Interviewer: What surface does this minibinder cover?

Designer: A patch of strands and loops, including an aromatic-rich loop, on a DUF1854 domain-containing protein from Paenibacillus. All structures and binding effects here are predicted, not measured.

Interviewer: The target sequence is: MSNLVYLKQKGNRFSMSFRKEDSLHFEMGGLRYEKVKLVRTFPYSFLDQYISVRSETGEELMLISNLNVLDDASRAVVQEELKQLYMVPVIEQILSIRKQNAYYTWEVQTDFGRVTFTTENAHEHIHSIAPDRWIITDMDARKFLLADLGKLDAASKRYWQQIN

The 64-residue starting binder, our first baseline, is: MKLTEKQKKQVLKKMKEMVKEDVEFANKFYKSSGEKPPTPSDFAFSESTIESLFEAIAKELKLI

The two are predicted to dock like this:
């Protein structure tokens, strides 16, 4: 039976290591895999939990229970890979929200840069996935993540309160 | 490690709740964009992912 069975039997006894060169490399228990793929088991709700590590041929090598179990270097590599794979900008700061008739114009700073977008109605465009974690969908169906409302600066929180 | 039938039901219940929450949130996203929302069958977990998820949740619940 293969190295895959060995990894699954040993579970979390070994540290997981990730590094990115020209492709994503995964190492655990002395076994190394190149060109591995990451898949979110719950891509809309539990974004950092239960991340499947798949081989180049699609077989699951391991399931990461939570990214916080990874060492700092590996966690940064995995987080960047997931960011590129799923391409959802994370709102770091709300610079302004201006109301114009039935529309709200947002100016935000994200990890992909400064973005301006519009929403029509807060309830239809803003969806809670946890108490402090929200997804905003603009008029063009672009998605933006407010990952932790409590960590936003005071000005950002004031803008948020105006529409929630 | 051997789970009781009650413990197995507990883990399964948690898995179903997580899937339901993810599907509900996905439906909100696709509805706002006009795209077809995914169904539970569109979340095609591999058999190995289902087993790994069950085990991970059992550990989180401190049953193993």
């Amino acid at each position: 039976m293969s190295n895959l069975v060995y990894l699954k039997q040993k579970g979390n006894r070994f540290s997981m290591s990730f590094r990115k060169e020209d492709s994503l490399h995964f190492e655990m228990g002395g076994l190394r895999y190149e060109k591995v793929k990451l898949v979110r088991t719950f891509p809309y709700s539990f974004l950092d939990q239960y991340i499947s590590v798949r081989s180049e041929t699609g077989e699951e090598l391991m399931l990461i229970s939570n990214l916080n179990v990874l060492d700092d270097a590996s966690r940064a590599v995995v987080q960047e890979e997931l960011k590129q794979l799923y391409m959802v900008p994370v709102i770091e700061q709300i610079l302004s929200i201006r109301k114009q008739n039935a529309y709200y114009t947002w100016e935000v700073q994200t990890d992909f840069g400064r973005v301006t977008f519009t929403t029509e109605n807060a309830h239809e465009h803003i969806h809670s996935i946890a108490p402090d974690r929200w997804i905003i969908t603009d008029m063009d169906a672009r998605k933006f993540l407010l990952a932790d409302l409590g960590k936003l600066d005071a000005a950002s929180k004031r803008y948020w309160q105006q529409i929630n | 490690m051997k789970l009781t039938e009650k413990q197995k039901k507990q883990v399964l219940k948690k898995m179903k709740e997580m899937v339901k929450e993810d599907v509900e949130f996905a439906n909100k996203f696709y509805k706002s964009s006009g795209e077809k929302p995914p169904t539970p069958s569109d979340f095609a977990f591999s058999e190995s992912t289902i087993e790994s998820l069950f085990e991970a949740i059992a550990k989180e619940l401190k049953l193993i």

Each variant alters the baseline, the best binder so far. What about Met18 to Arg in the first helix, with Ala56 to Met in the second?

Designer: The variant ranks far lower and has no reliable pose. Met18 normally lies against target Phe42, Phe46 and Tyr50, and Ala56 against that same tyrosine. Burying a charge or crowding the ring could be responsible.

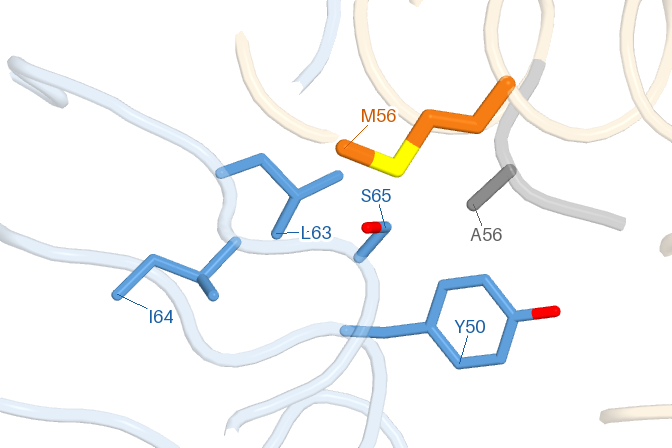
Ala56 to Met, old side chain gray and new orange, with target Tyr50, Leu63 and Ser65 in blue. The close-ups each come from a single predicted structure, whose polar contacts are dashed; only those that persist from model to model count as bonds in the text.

Interviewer: And Thr49 to Met with Glu60 to Tyr, in the second helix?

Designer: Predicted binding is reduced. Binder position 49 trades a hydrogen bond with target Glu60 for packing against target Thr41, Ser52 and Arg54. Binder position 60 loses its hydrogen bond to target Tyr50. Either loss may matter.

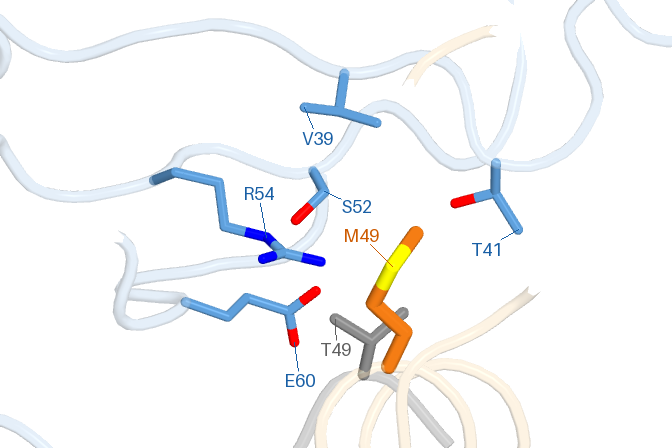
Thr49 to Met near target Thr41, Ser52, Arg54 and Glu60.

Interviewer: Glu21 to Pro with Leu53 to Ile, one in each helix?

Designer: The calculation disfavors them, leaving the pose uncertain. Glu21 originally touches target Phe46, while Leu53 fits against target Phe42, Tyr50 and Leu63. Proline may disrupt its helix, or isoleucine may fit poorly.

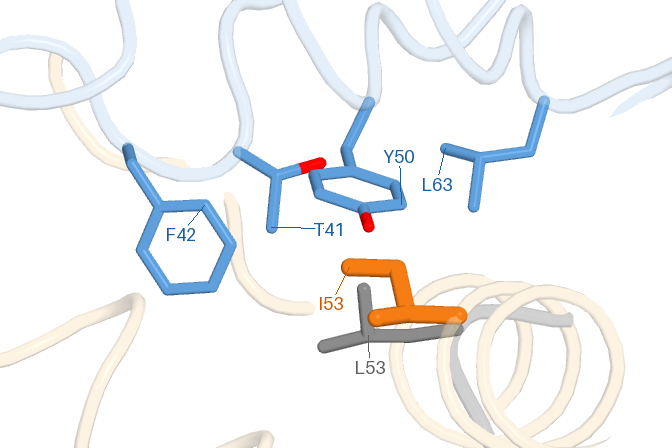
Leu53 to Ile, overlaid on the baseline pose, with target Phe42, Tyr50 and Leu63.

Interviewer: Ser33 to Gln in the first helix, with Glu60 to Leu?

Designer: Predicted binding is essentially unchanged, so the baseline stays. Neither side chain at 33 makes lasting contact. Leucine gives up the hydrogen bond to target Tyr50, suggesting that bond is dispensable.

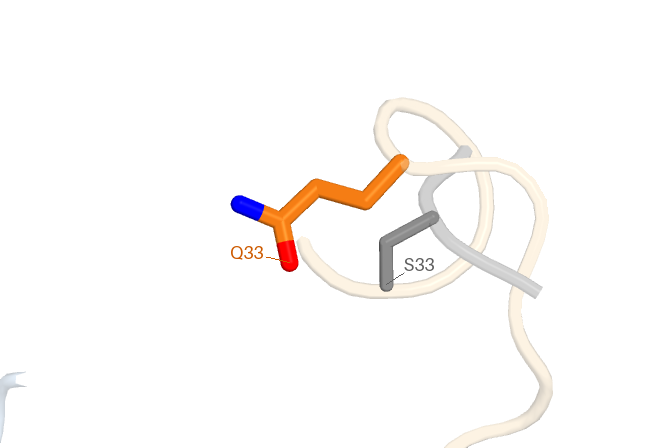
Ser33 to Gln, with no target residue close enough to draw.

Interviewer: What does Phe43 to Trp do in the binder's connecting loop?

Designer: It ranks higher and becomes the baseline. Phenylalanine touches target Tyr44; tryptophan also reaches target Pro43 and hydrogen-bonds to the target backbone at Arg40 and Thr41. Binder Ala44 gains contacts with target Thr41 and Arg54, so the larger ring may seat the whole loop better.

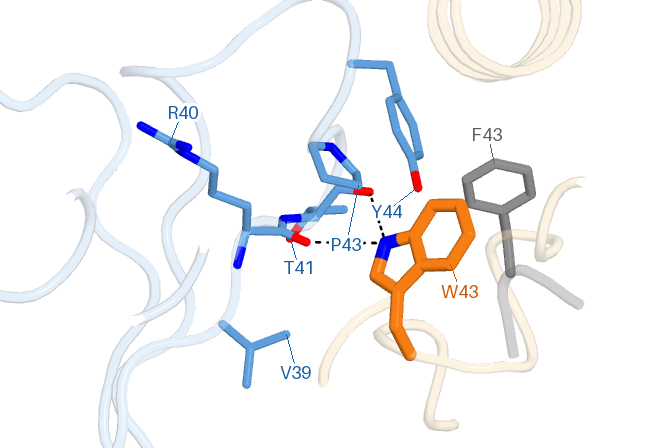
Phe43 to Trp beside target Arg40, Thr41, Pro43 and Tyr44.

Interviewer: Phe25 to Tyr with Ala26 to Val, in the first helix?

Designer: That pair is far inferior by the score, with no dependable pose. Both original residues rest against target Tyr44, where added bulk may be hard to accommodate.

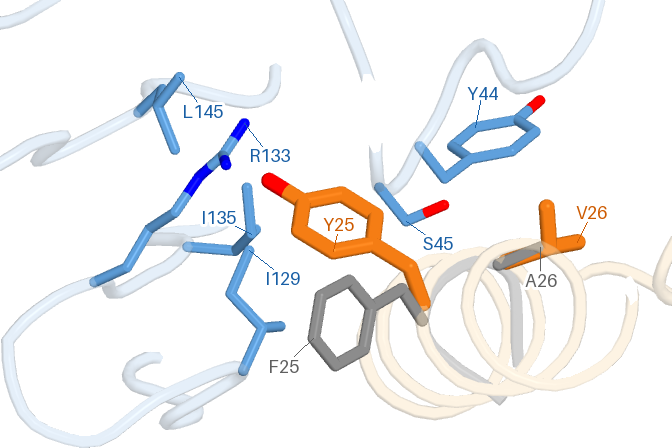
Phe25 to Tyr and Ala26 to Val, overlaid on the baseline pose, with target Tyr44, Ser45 and Ile129.

Interviewer: And Ala26 to Val alone?

Designer: It also ranks far lower and cannot be placed confidently. Valine alone is enough to hurt this baseline, perhaps by crowding target Tyr44.

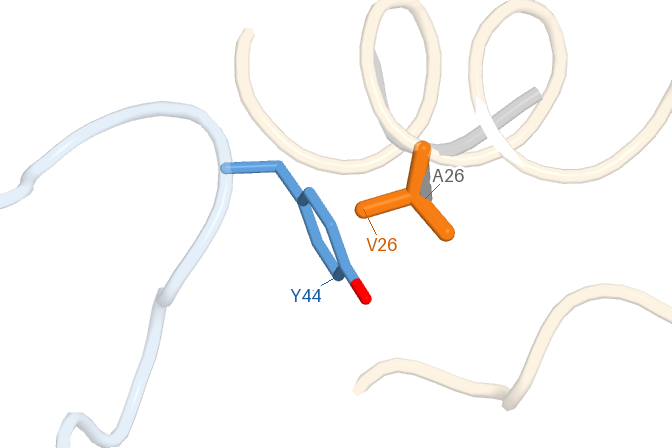
Ala26 to Val, overlaid on the baseline pose, beside target Tyr44.

Interviewer: Met18 to Ile with Ser32 to Leu, along the same helix?

Designer: They are expected to reduce affinity. Isoleucine keeps methionine's aromatic partners, and leucine reaches target His127 and Ile129. However, binder Tyr30 loses target Tyr44 and binder Trp43 loses a hydrogen bond, suggesting a subtly altered fit.

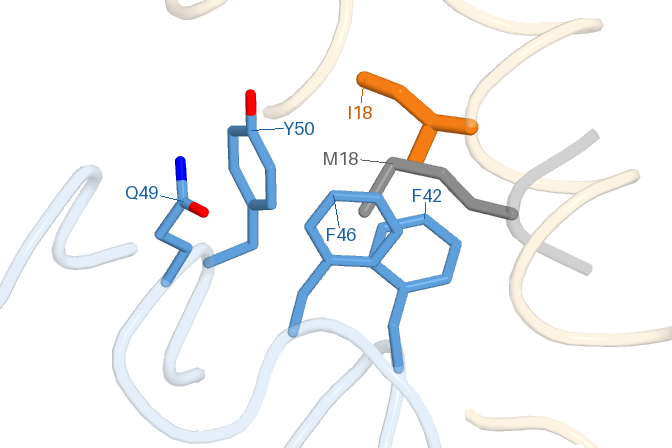
Met18 to Ile among target Phe42, Phe46 and Tyr50.

Interviewer: Asp22 to Glu, also in that helix, with Phe25 to Tyr?

Designer: Predicted binding is improved, and both carry forward. The longer Glu22 keeps aspartate's hydrogen bonds to the target's Tyr44 and Ser45 backbone and Ser45 side chain. Tyr25 still lies against both residues. These similar contacts reveal neither why the pair helps nor which substitution matters.

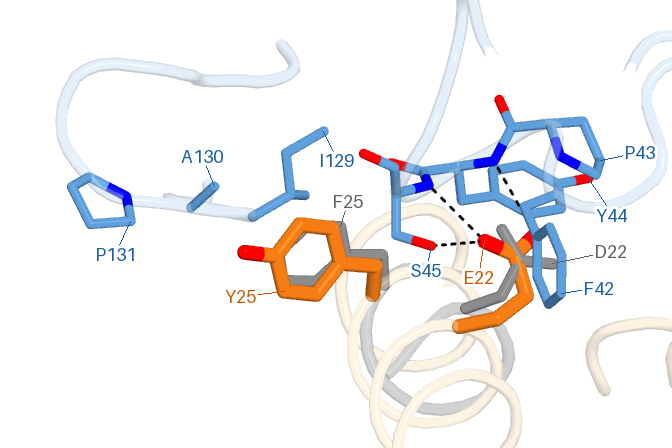
Asp22 to Glu and Phe25 to Tyr with target Phe42, Tyr44, Ser45 and Ile129.

Interviewer: What about Ala26 to Val now, with Ala56 to Val?

Designer: The calculation favors this variant, making it the baseline. Val26 keeps contact with target Tyr44, while Val56 touches target Ser65 as well as Tyr50. Binder Val19 also gains target Phe42. Since Val26 hurts the earlier baseline, its effect apparently depends on context, perhaps on Glu22, Tyr25 or Val56.

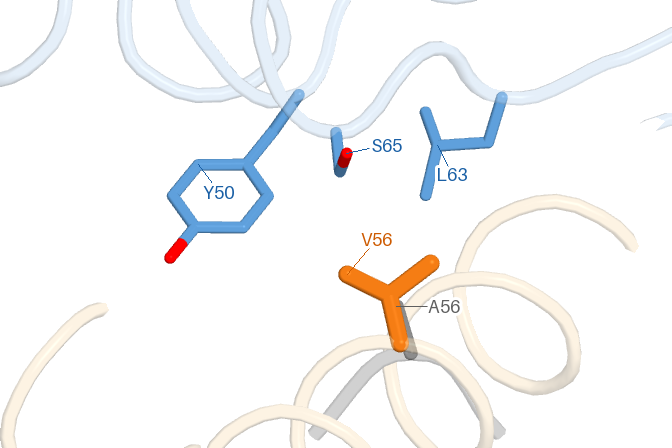
Ala56 to Val near target Tyr50, Leu63 and Ser65.

Interviewer: Glu22 to Thr?

Designer: It ranks lower. Threonine still touches target Phe42 but loses the hydrogen bonds to target Tyr44 and Ser45. A carboxylate probably suits that loop's backbone amides better than a short, neutral side chain.

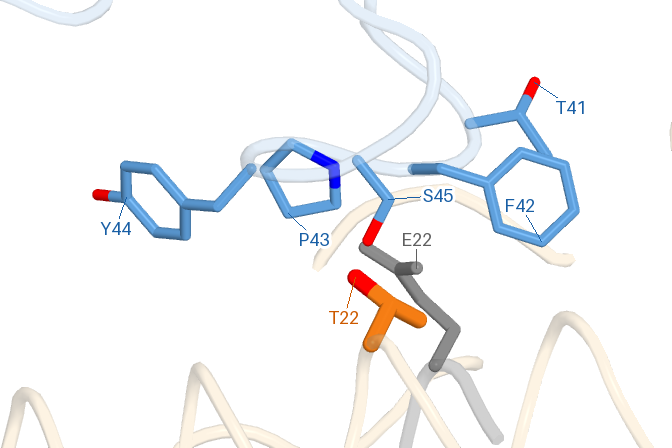
Glu22 to Thr beside target Phe42, Tyr44 and Ser45.

Interviewer: Tyr25 to Glu?

Designer: Predicted binding is reduced. Tyrosine spans target Tyr44, Ser45, Ile129 and Ala130, whereas glutamate retains only the first. A broad ring seems better at bridging these surfaces.

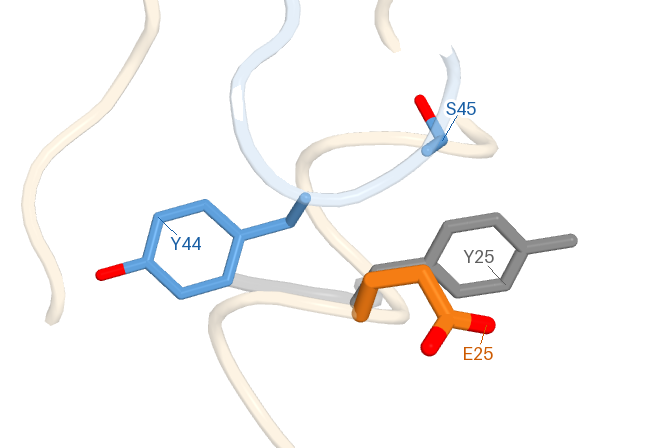
Tyr25 to Glu with target Tyr44 and Ser45.

Interviewer: Lys59 to Arg, in the second helix?

Designer: It ranks about level and is not kept. Lysine only grazes target Asn12, and arginine finds no steady partner, consistent with a peripheral position.

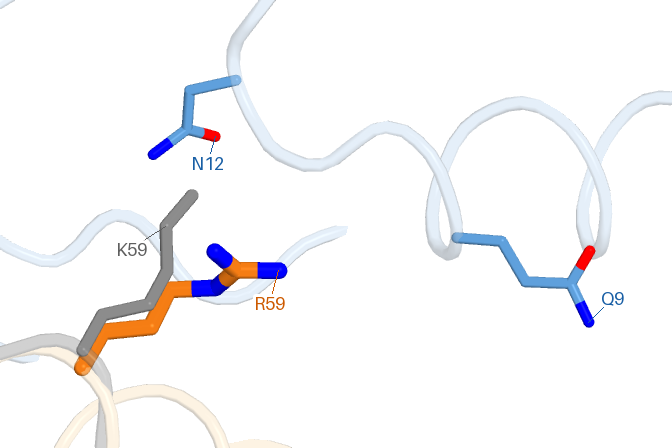
Lys59 to Arg near target Gln9 and Asn12.

Interviewer: Glu22 to Leu with Ser33 to Tyr?

Designer: The calculation strongly disfavors them and yields no trustworthy pose. Ser33 only brushes target Lys143, so the likelier cause is leucine's inability to replace glutamate's hydrogen bonds.

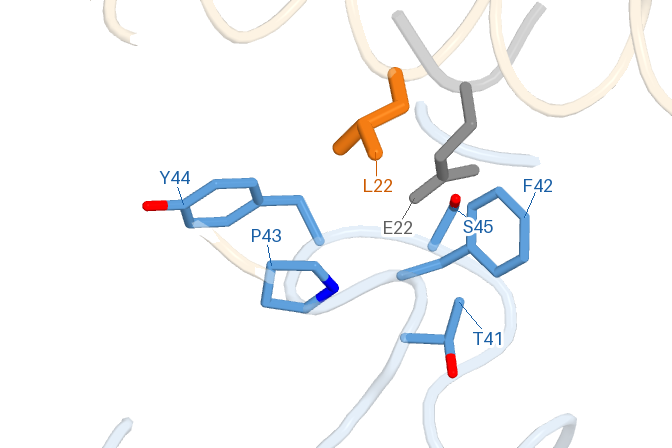
Glu22 to Leu beside target Phe42, Tyr44 and Ser45.

Interviewer: Ala44 to Met in the binder's loop, with Thr49 to Val?

Designer: Predicted binding is greatly reduced. Methionine keeps alanine's contacts and adds target Phe42, but valine lacks threonine's hydroxyl and loses the hydrogen bonds to target Arg54 and Glu60. Either lost polarity or loop crowding could contribute.

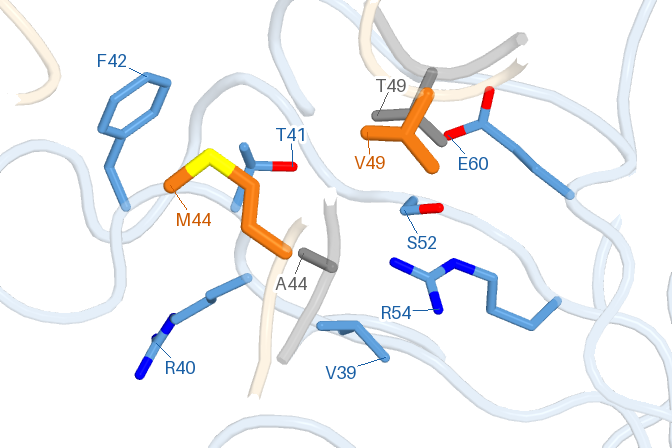
Ala44 to Met and Thr49 to Val with target Thr41, Phe42, Arg54 and Glu60.

Interviewer: Ala44 to Asp by itself?

Designer: It is far inferior by the score. The backbone hydrogen bond to target Arg54 survives, but packing moves from target Thr41 to Val39. A charge may be costly where a methyl group fits snugly.

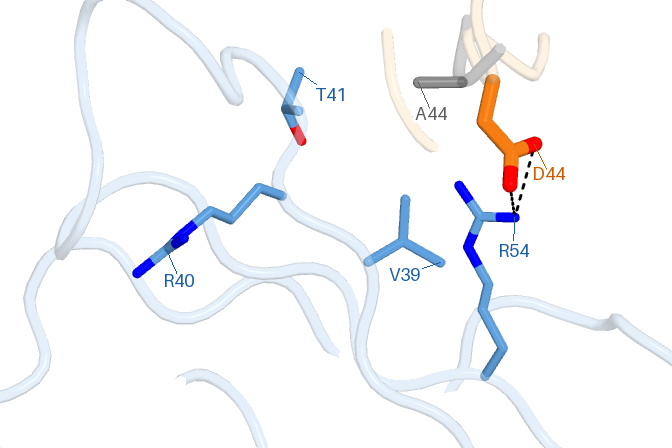
Ala44 to Asp near target Val39, Thr41 and Arg54.

Interviewer: Glu22 to Met, with Ser48 to Lys in the second helix?

Designer: This variant ranks far lower. Position 48 hardly engages the target either way. Methionine covers target Phe42 through Ser45 without glutamate's hydrogen bonds, suggesting that packing cannot replace them.

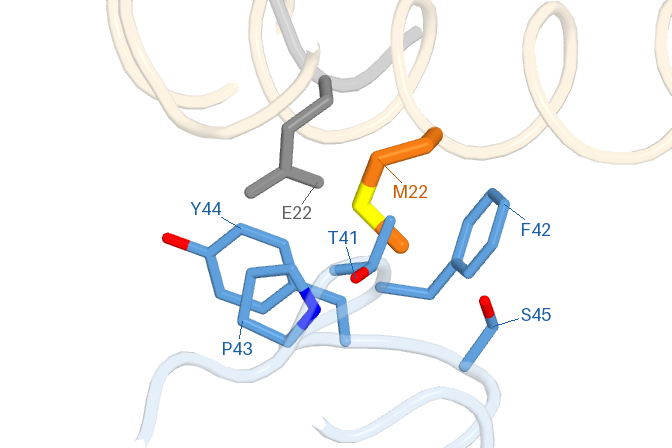
Glu22 to Met along target Thr41 through Ser45.

Interviewer: Phe29 to Met, in the first helix?

Designer: Predicted binding is about the same, and phenylalanine stays. Methionine keeps target Tyr44 but loses target Val88, Ile135 and Lys143, so those contacts may contribute little.

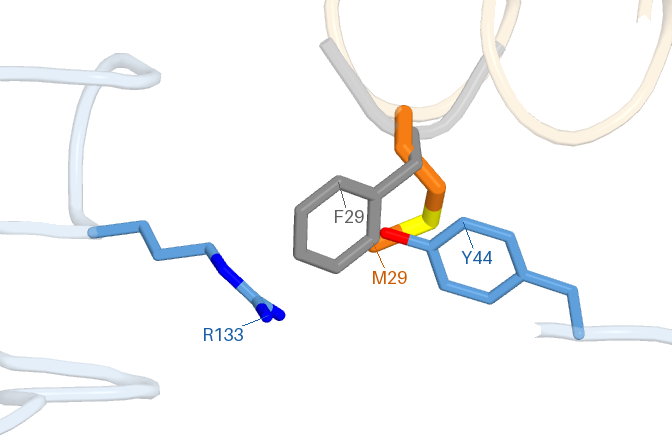
Phe29 to Met with target Tyr44 and Arg133.

Interviewer: Thr49 to Glu with Val56 to Leu?

Designer: They are expected to reduce affinity sharply. Glutamate forms a salt bridge with target Arg54 but approaches the like-charged target Glu60, while leucine adds target Leu63. The binder shifts, and its Trp43 and Ala44 lose contacts with target Thr41. Repulsion, extra bulk or both may be responsible.

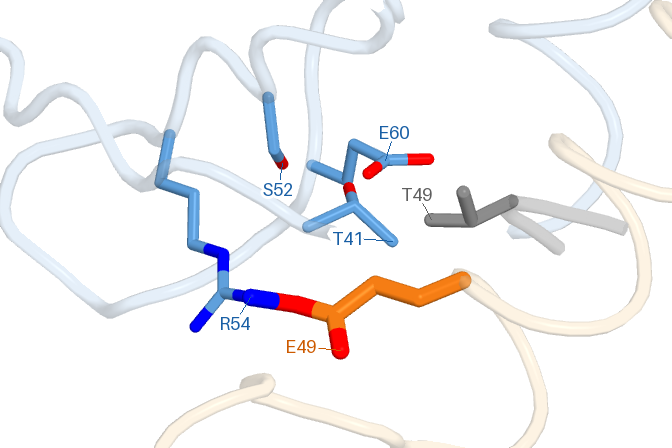
Thr49 to Glu near target Thr41, Arg54 and Glu60.

Interviewer: Which design ranks highest overall?

Designer: The one combining Phe43 to Trp, Asp22 to Glu, Phe25 to Tyr, Ala26 to Val and Ala56 to Val. It ranks far above the start, with a confidently predicted interface.

Its sequence is: MKLTEKQKKQVLKKMKEMVKEEVEYVNKFYKSSGEKPPTPSDWAFSESTIESLFEVIAKELKLI

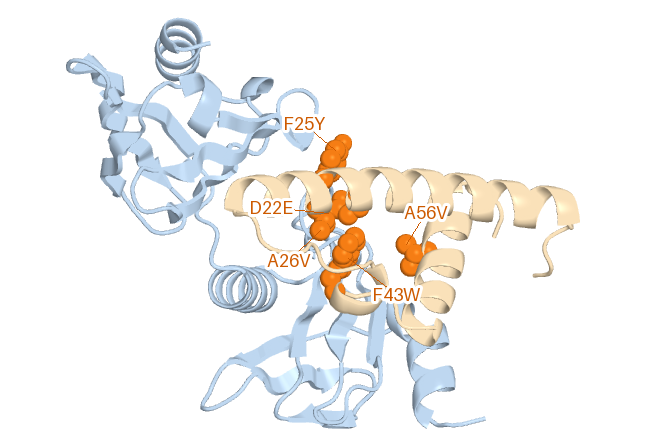
The final complex, target pale blue and binder pale orange, with side chains changed from the start as orange spheres.

Interviewer: What does this target want from a binder?

Designer: The predictions favor hydrophobic packing around precisely placed hydrogen bonds. Binder Met18, Leu53 and Val56 cover the patch around target Phe42 and Tyr50. A carboxylate at binder position 22 bonds to the target's Tyr44 and Ser45, with an aromatic ring at binder position 25 alongside. The binder's loop does best with tryptophan at 43 and a small alanine at 44, while its neutral Thr49 appears to suit the oppositely charged target Arg54 and Glu60.

The predictions argue against removing the carboxylate at binder position 22 or placing one at 25 or 44. Replacing Thr49 also looks risky, though that evidence comes from paired substitutions. Valine at 26 is favored only in combination, so added bulk there needs judging alongside the rest of the binder.